Shaping a nanobody against an Hpt domain

Our starting design is a 123-residue nanobody, modelled against the helices and loops of an Hpt domain-containing protein from a Xanthomonadales bacterium. Every structure and binding outcome here comes from prediction, and none has been measured.

The target: MSTDQALLELYFESLANRRGELQRGWDELRTGVGDEATVQRIKNHLHQLAGSAGAYGFAGLGDAARTLELVCADWLGAESAARDDVDRFSRRSQGDFDELDYQLEFVLQRAASA

The starting nanobody: QVQLVESGGGLAKPGGSLRLSCVATGTISRIEFMGWYRQAPGKDRELVAEIMSVGITRYADSVKGRFTISRDDAKNAVYLQMSDLKSEDTAVYYCNITILGSRRGRQRPYDYWGQGTRVTVSS

Predicted structure:
């Protein structure tokens, strides 16, 4: 296995782990268990994902991560009185999360084909 | 729409070489993955080699050191140089290209497949 292939395989493993963290965090928002710290944790994962996906040529994944990152940043930056509850936030942002998860699934399914 | 044209298959003797080519035609935007899969009779289709837009390659263990994948983005083409061929390399080889398409304002990957080119290695 070449060094580049080995690094790519490690990146795929990190993507799988990050997908799990994102799904868990999003579930916390959907059930109303999460809070501002939950949204910040999700945003941090998205920031790192958006920053790394381009290095591997996954432009669709990077775009989806950036889109949801900005949605999270907008919620985190709003005045407390103007913020939705986290479960309402997750419902109105579900389409962006679904797109991110679709992109992750596509890349991870491809990783498994070798 | 995108069409893939494969060429370069045929008959080879053990230890011989072949070079497979695949050219994508049509409305081509950004290509993320290009690769070759193969399917022997009675077996599942398997990855042989793939090359990403950033130049990173992956190979099946059974072909490492014998096969080399490359791409030419100016021609929207992918190539598989096959050397030291063995009878177990006998299969139909399929070109696969993943192209980003715009759908509802988003960039989504779509897979395109060639119709296959037969490689037969026999003594």
């Amino acid at each position: 296995m070449s060094t580049d292939q080995a690094l790519l395989e490690l990146y795929f493993e990190s993507l799988a782990n990050r997908r799990g963290e994102l799904q868990r965090g999003w579930d916390e928002l959907r059930t109303g268990v999460g809070d501002e710290a939950t949204v910040q944790r999700i945003k941090n994962h998205l920031h790192q994902l958006a920053g790394s996906a381009g290095a591997y040529g996954f432009a669709g994944l990077g775009d989806a991560a950036r889109t949801l990152e900005l949605v999270c940043a907008d919620w985190l930056g709003a005045e407390s009185a103007a913020r939705d509850d986290v479960d309402r936030f997750s419902r109105r942002s579900q389409g962006d999360f679904d797109e991110l998860d679709y992109q992750l699934e596509f890349v991870l399914q491809r990783a498994a084909s070798a | 729409q995108v069409q893939l044209v494969e060429s370069g298959g045929g008959l080879a003797k053990p230890g011989g070489s072949l070079r497979l080519s695949c050219v994508a035609t049509g409305t081509i935007s950004r290509i993320e993955f290009m690769g070759w899969y193969r399917q022997a009779p009675g077996k599942d289709r398997e990855l042989v080699a793939e090359i990403m837009s950033v130049g990173i390659t992956r190979y099946a263990d059974s072909v490492k050191g014998r096969f080399t994948i490359s791409r030419d983005d100016a021609k929207n083409a992918v190539y598989l140089q096959m050397s030291d061929l063995k009878s177990e390399d006998t299969a139909v080889y399929y070109c696969n290209i993943t192209i980003l398409g715009s759908r509802r304002g988003r960039q989504r990957p779509y897979d395109y497949w060639g119709q296959g080119t037969r490689v037969t290695v026999s003594s």

Residues are numbered sequentially along each chain, without an antibody numbering scheme. The nanobody's CDR2 lies over the target's L8, Y56 and F58, while CDR3 runs along the helix carrying the target's E99, Y102 and F106. Between these patches, binder side chains gather around the target's R110. Every change is made in the binder, always on the best design so far, the current lead.

The first candidate makes S53D and I56L in CDR2. S53 only grazes the target's G57, while I56 rests against its D4, L8 and Y56. Predicted affinity falls, so the starting design stays. D53 adds little contact, and L56 no longer reaches target L8. Leucine's different branching may fit less well, though the new charge could also contribute.

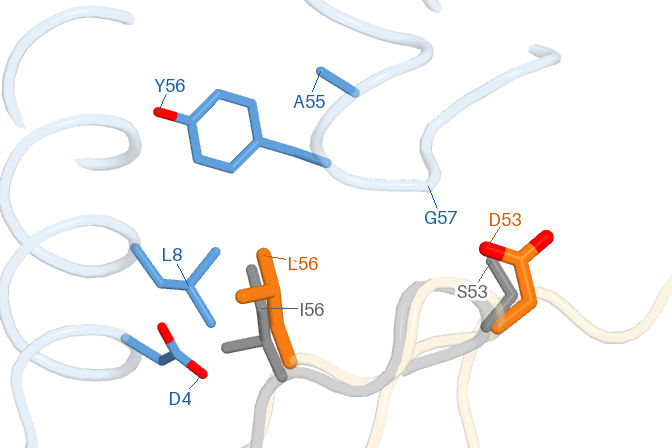
I56L and S53D near target D4, L8, Y56 and G57, with old side chains gray, new ones orange and target residues blue. These views use one predicted model apiece and draw its polar contacts as dashes; a bond that most other predictions lack is treated as absent in the text.

Next is N96R in CDR3, replacing an asparagine that hydrogen-bonds to the target's R110. The change is predicted to be neutral and is not kept. It trades that bond for a like charge near R110, which suggests the bond is dispensable.

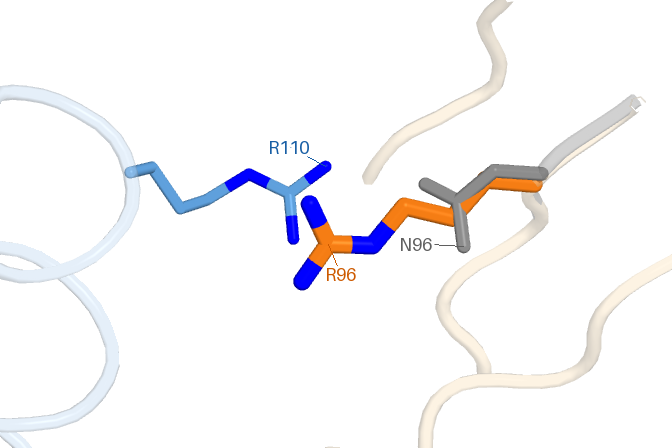
N96R beside target R110.

Now we pair F33P in CDR1 with R58E in CDR2. F33 lies against the target's F58 and R110. Binder R58 touches target Q5, forms a salt bridge with E9, and hydrogen-bonds to the backbone of R110 and A111. The candidate scores far below the current lead, and no reliable binding mode emerges. Losing an aromatic ring or facing target E9 with another acid could each be responsible.

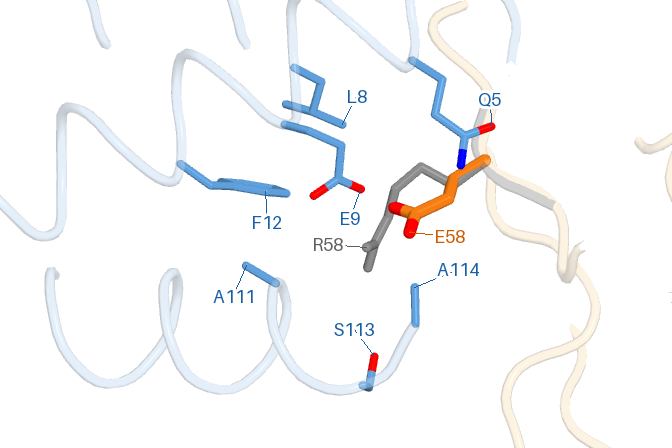
An overlay of R58E near target Q5, E9, F12 and A111.

R58K revisits that arginine, alongside R108N in CDR3, where R108 pairs with the target's E99 and leans on Y102. Predicted affinity falls steeply, and the model cannot place the binder with confidence. Lysine keeps the charge but offers fewer hydrogen bonds, while asparagine gives up both charge and reach. Either loss might matter.

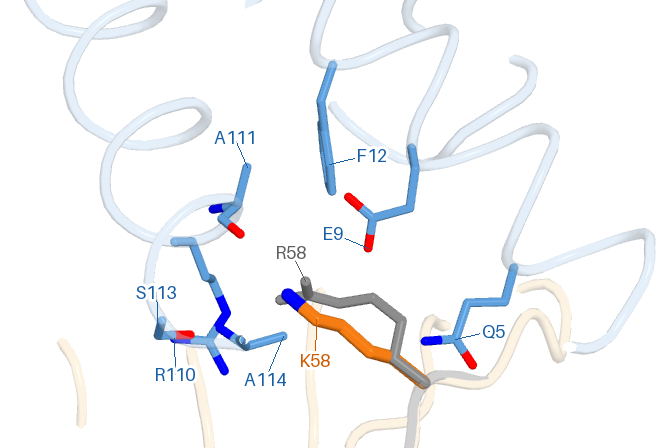
An overlay of R58K near target E9, R110 and A111.

In CDR1, E32M replaces a glutamate bonded to the backbone of target A59, and F33D replaces the ring beside target F58 and R110. Together they are predicted to be strongly deleterious, with no dependable pose. A carboxylate is probably a poor neighbor for F58, although the methionine's share is unknown.

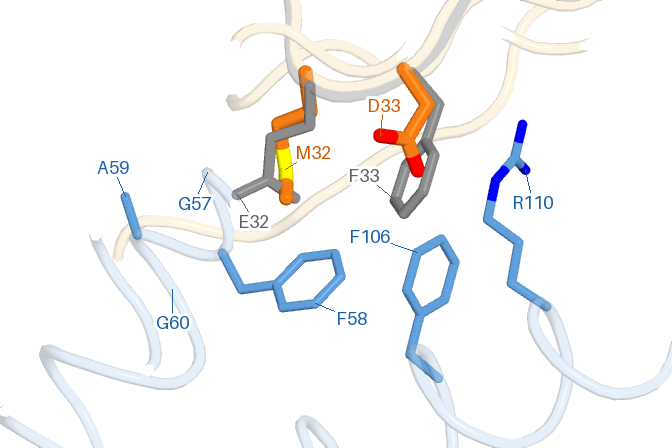
An overlay of F33D and E32M near target F58, A59 and R110.

The next candidate combines T57I in CDR2 with P109F in CDR3. T57 brushes the target's S2 and Q5, and P109 sits against its F106. Predicted affinity rises sharply, and this becomes the current lead. I57 remains peripheral, but F109 nestles against target Y102, Q103 and F106 and makes a backbone hydrogen bond to Y102. Binder Q107 also gains a bond to target D63. The added aromatic packing is the likeliest explanation, though the changes are not tested separately.

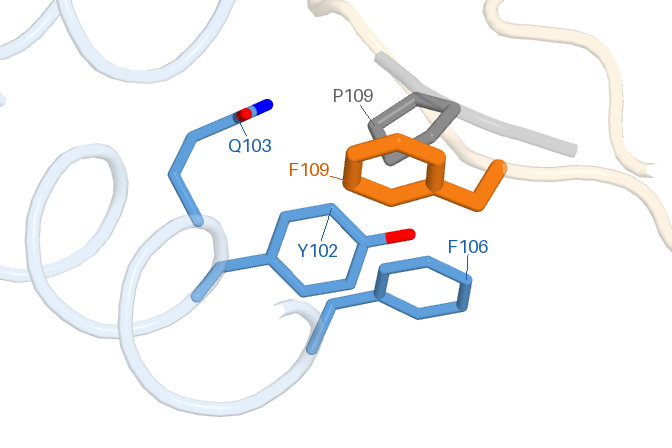
P109F among target Y102, Q103 and F106.

F33Y and F109Y each add a hydroxyl to a ring. At this point F33 touches target F58, F106 and R110, and F109 has the contacts just described. This candidate scores far below the current lead. Y33 keeps its neighbors, while Y109 hydrogen-bonds to target Q103 but stops packing against it and Y102. Binder M52 also loses target F58. The hydroxyls may disturb a close fit at either site.

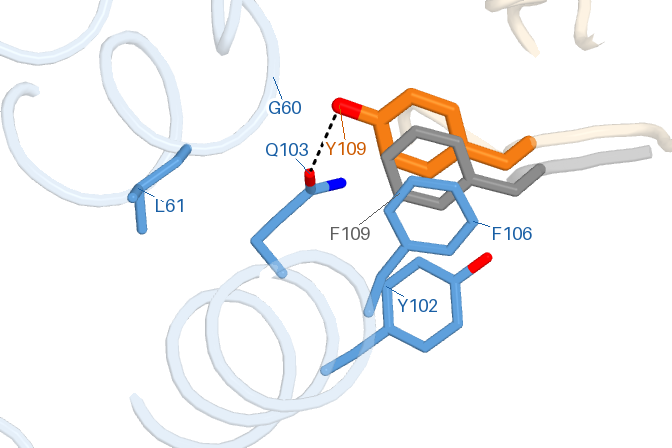
F109Y near target Y102, Q103 and F106.

T98V, in CDR3, alters a threonine that touches the target's F106 and hydrogen-bonds to R110. The change is predicted to be beneficial and is carried forward. Valine gives up the bond and keeps the F106 contact. With nearly the same shape, it probably offers that ring a more suitable nonpolar surface.

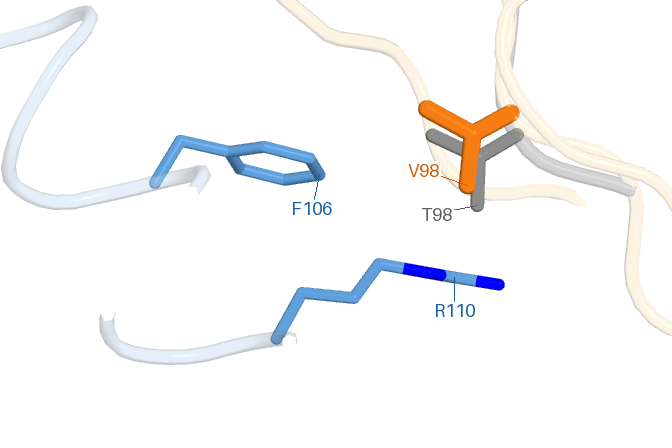
T98V beside target F106 and R110.

We then try R30N in CDR1 with M52L in CDR2. R30 skims the target's A59 and G60, and M52 lies on its L8 and F58. Predicted affinity rises, so both join the current lead. N30 makes no lasting contact, L52 keeps methionine's partners, and framework Y37 now meets target R110. The less flexible leucine may suit this hydrophobic patch, but the contacts cannot assign the credit.

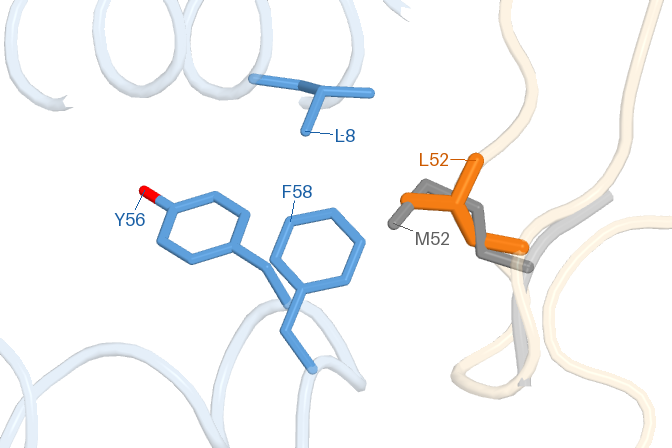
M52L near target L8, Y56 and F58.

E50G removes the CDR2 side chain that forms a salt bridge with the target's R110. The candidate scores far below the current lead. Glycine makes no stable contact, and the nanobody settles into a different pose, suggesting that this charge pair helps set its orientation.

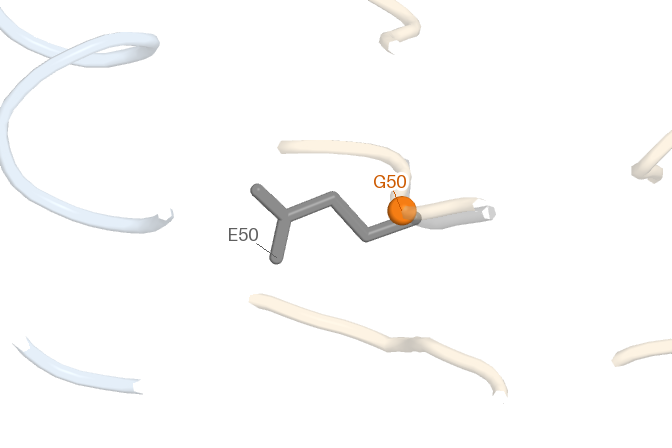
An overlay of E50G, with no target residue close enough to be drawn.

Here is F33Y alone, at the ring touching target F58, F106 and R110. Predicted affinity falls steeply, and the binder's placement becomes uncertain. Perhaps the site cannot comfortably bury a hydroxyl. This change could also account for much of the loss with the earlier tyrosine pair.

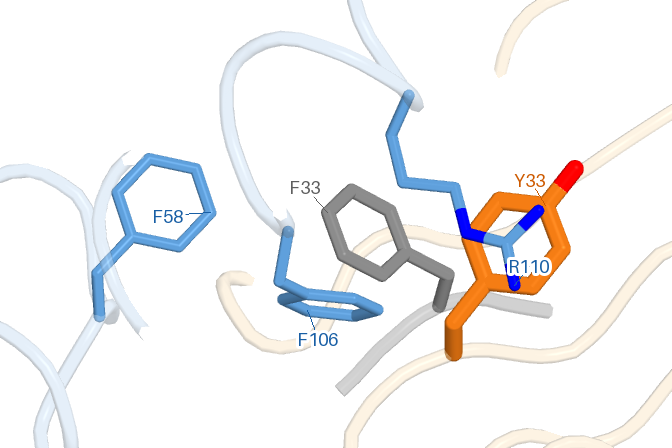
F33Y near target F58, F106 and R110.

Y59N in CDR2 comes with V98M in CDR3. Y59 bonds to the target's Q5 through its own backbone, and V98 touches target F106. The pair is predicted to be strongly deleterious. Both contacts survive, though binder Y37 loses target R110 and binder R106 stops packing on E99. Methionine may be too long here, but the contacts explain little.

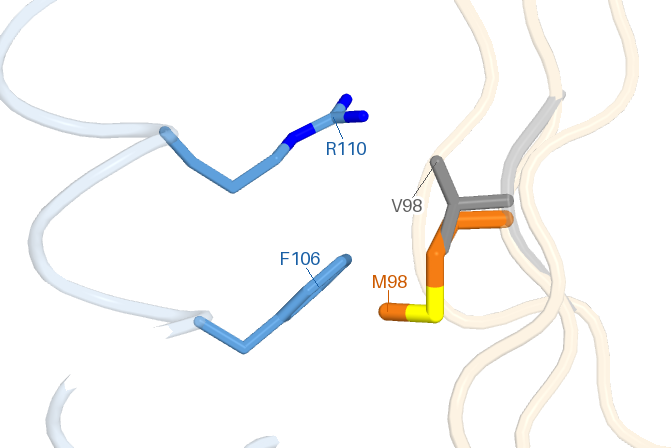
V98M beside target F106 and R110.

Another candidate joins L52H, at the leucine on target L8 and F58, with D111V, at a CDR3 aspartate that now only grazes target R110. It scores far below the current lead. H52 keeps leucine's partners and V111 reaches target F106, yet binder Y37, I56 and R58 each lose a contact. A polar ring in a hydrophobic patch is one plausible cause, and the missing negative charge is another.

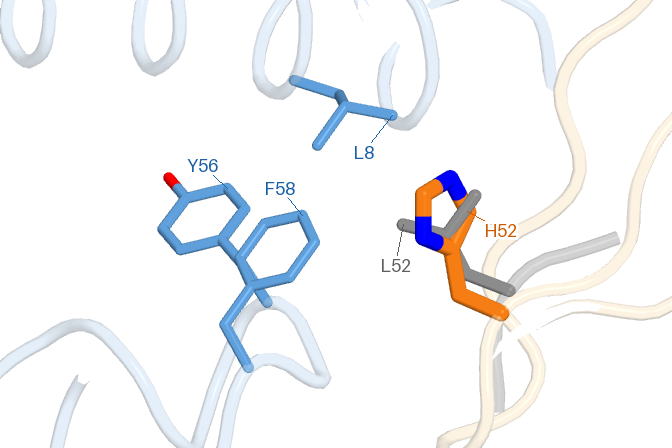
L52H near target L8, Y56 and F58.

L52E alters the same leucine, while Y59M replaces the residue whose backbone bonds to target Q5. Predicted affinity falls heavily, with no trustworthy pose. Burying a charge against target L8 and F58 would probably be costly, although the lost tyrosine may matter too.

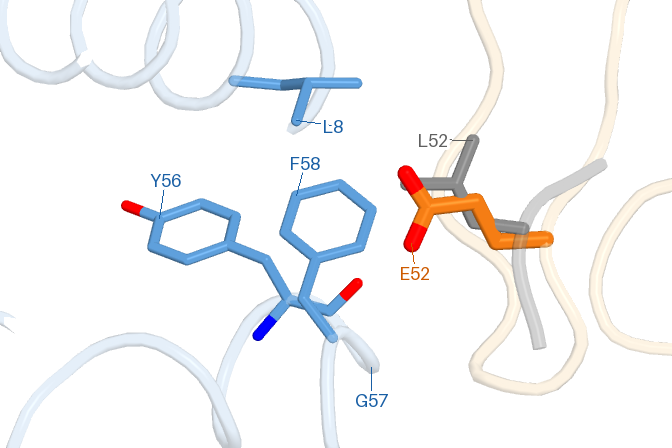
An overlay of L52E near target L8, Y56 and F58.

F109I swaps out the ring that lies on target Y102, Q103 and F106. The change is predicted to be deleterious. Isoleucine keeps the backbone bond and touches Y102 and F106 but misses Q103, and new contacts from binder L100 to target A59 and G60 do not compensate. A broad, flat side chain seems to fill this site better.

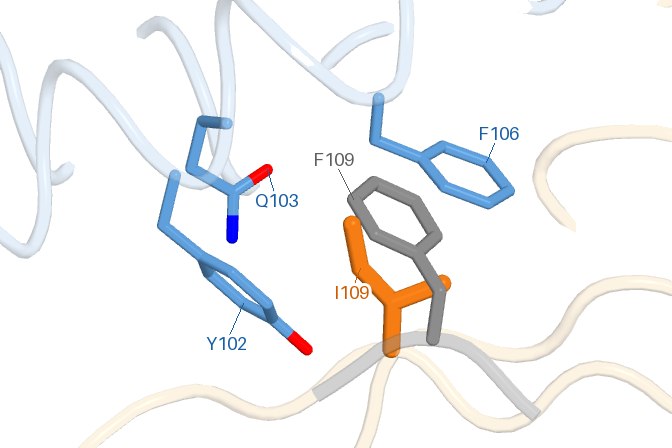
F109I among target Y102, Q103 and F106.

Y59N returns, at the backbone contact with target Q5, together with R106T, replacing a CDR3 arginine now paired with target E99. This candidate scores below the current lead. The backbone bond holds, but T106 hardly reaches E99, and the lost salt bridge may explain the drop. Both Y59N candidates also lose binder Y37's contact with target R110, so the asparagine may share responsibility.

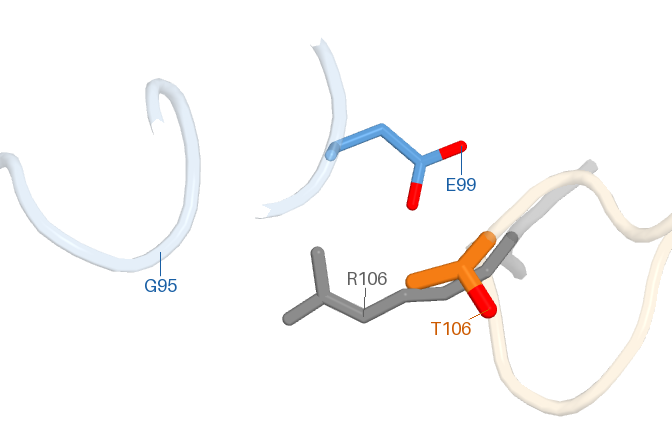
R106T near target G95 and E99.

Now take E32Q and D111E. In the current lead, E32 only brushes target G57 and F58, and D111 grazes target R110. Predicted affinity rises, and both changes are kept. Q32 stays at the margin, while the longer E111 packs against target F106. Extra reach with the charge preserved may help, though removing the charge at binder position 32 could too.

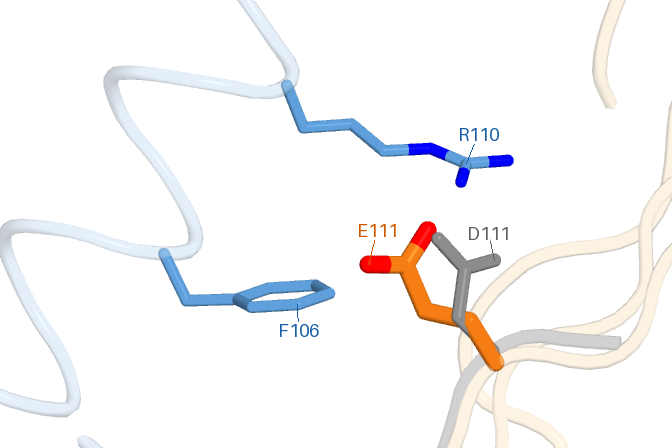
D111E beside target F106 and R110.

That candidate is the best overall, carrying R30N, E32Q, M52L, T57I, T98V, P109F and D111E. It scores far above the starting design in predicted binding, and its interface is modelled with confidence.

The final nanobody: QVQLVESGGGLAKPGGSLRLSCVATGTISNIQFMGWYRQAPGKDRELVAEILSVGIIRYADSVKGRFTISRDDAKNAVYLQMSDLKSEDTAVYYCNIVILGSRRGRQRFYEYWGQGTRVTVSS

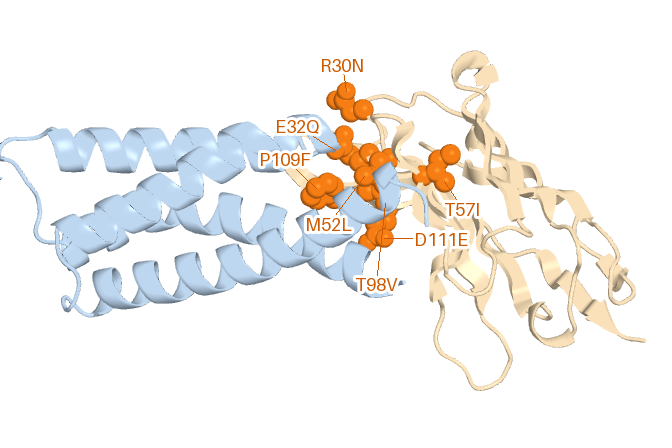
The final complex, with the target pale blue, the binder pale orange and the changed side chains as orange spheres.

So what does this target want? The predictions favor close nonpolar packing: binder F109 and V98 around the target's Y102 and F106, F33 against its F58, and L52 and I56 over its L8. They also favor complementary charges, with binder E50 facing target R110, R58 facing E9, and R106 and R108 facing E99, although those arginines were only changed in pairs. Glutamate at binder position 111 appears compatible, and position 96 tolerates arginine.

The clearest things to avoid are stripping the side chain from binder position 50, adding a hydroxyl at 33, and replacing the ring at 109 with isoleucine. Paired changes also argue against polar residues at 52, a long side chain at 98, and replacing R58 or Y59. At the hydrophobic sites, the predictions favor a well-fitting side chain over an extra hydrogen bond.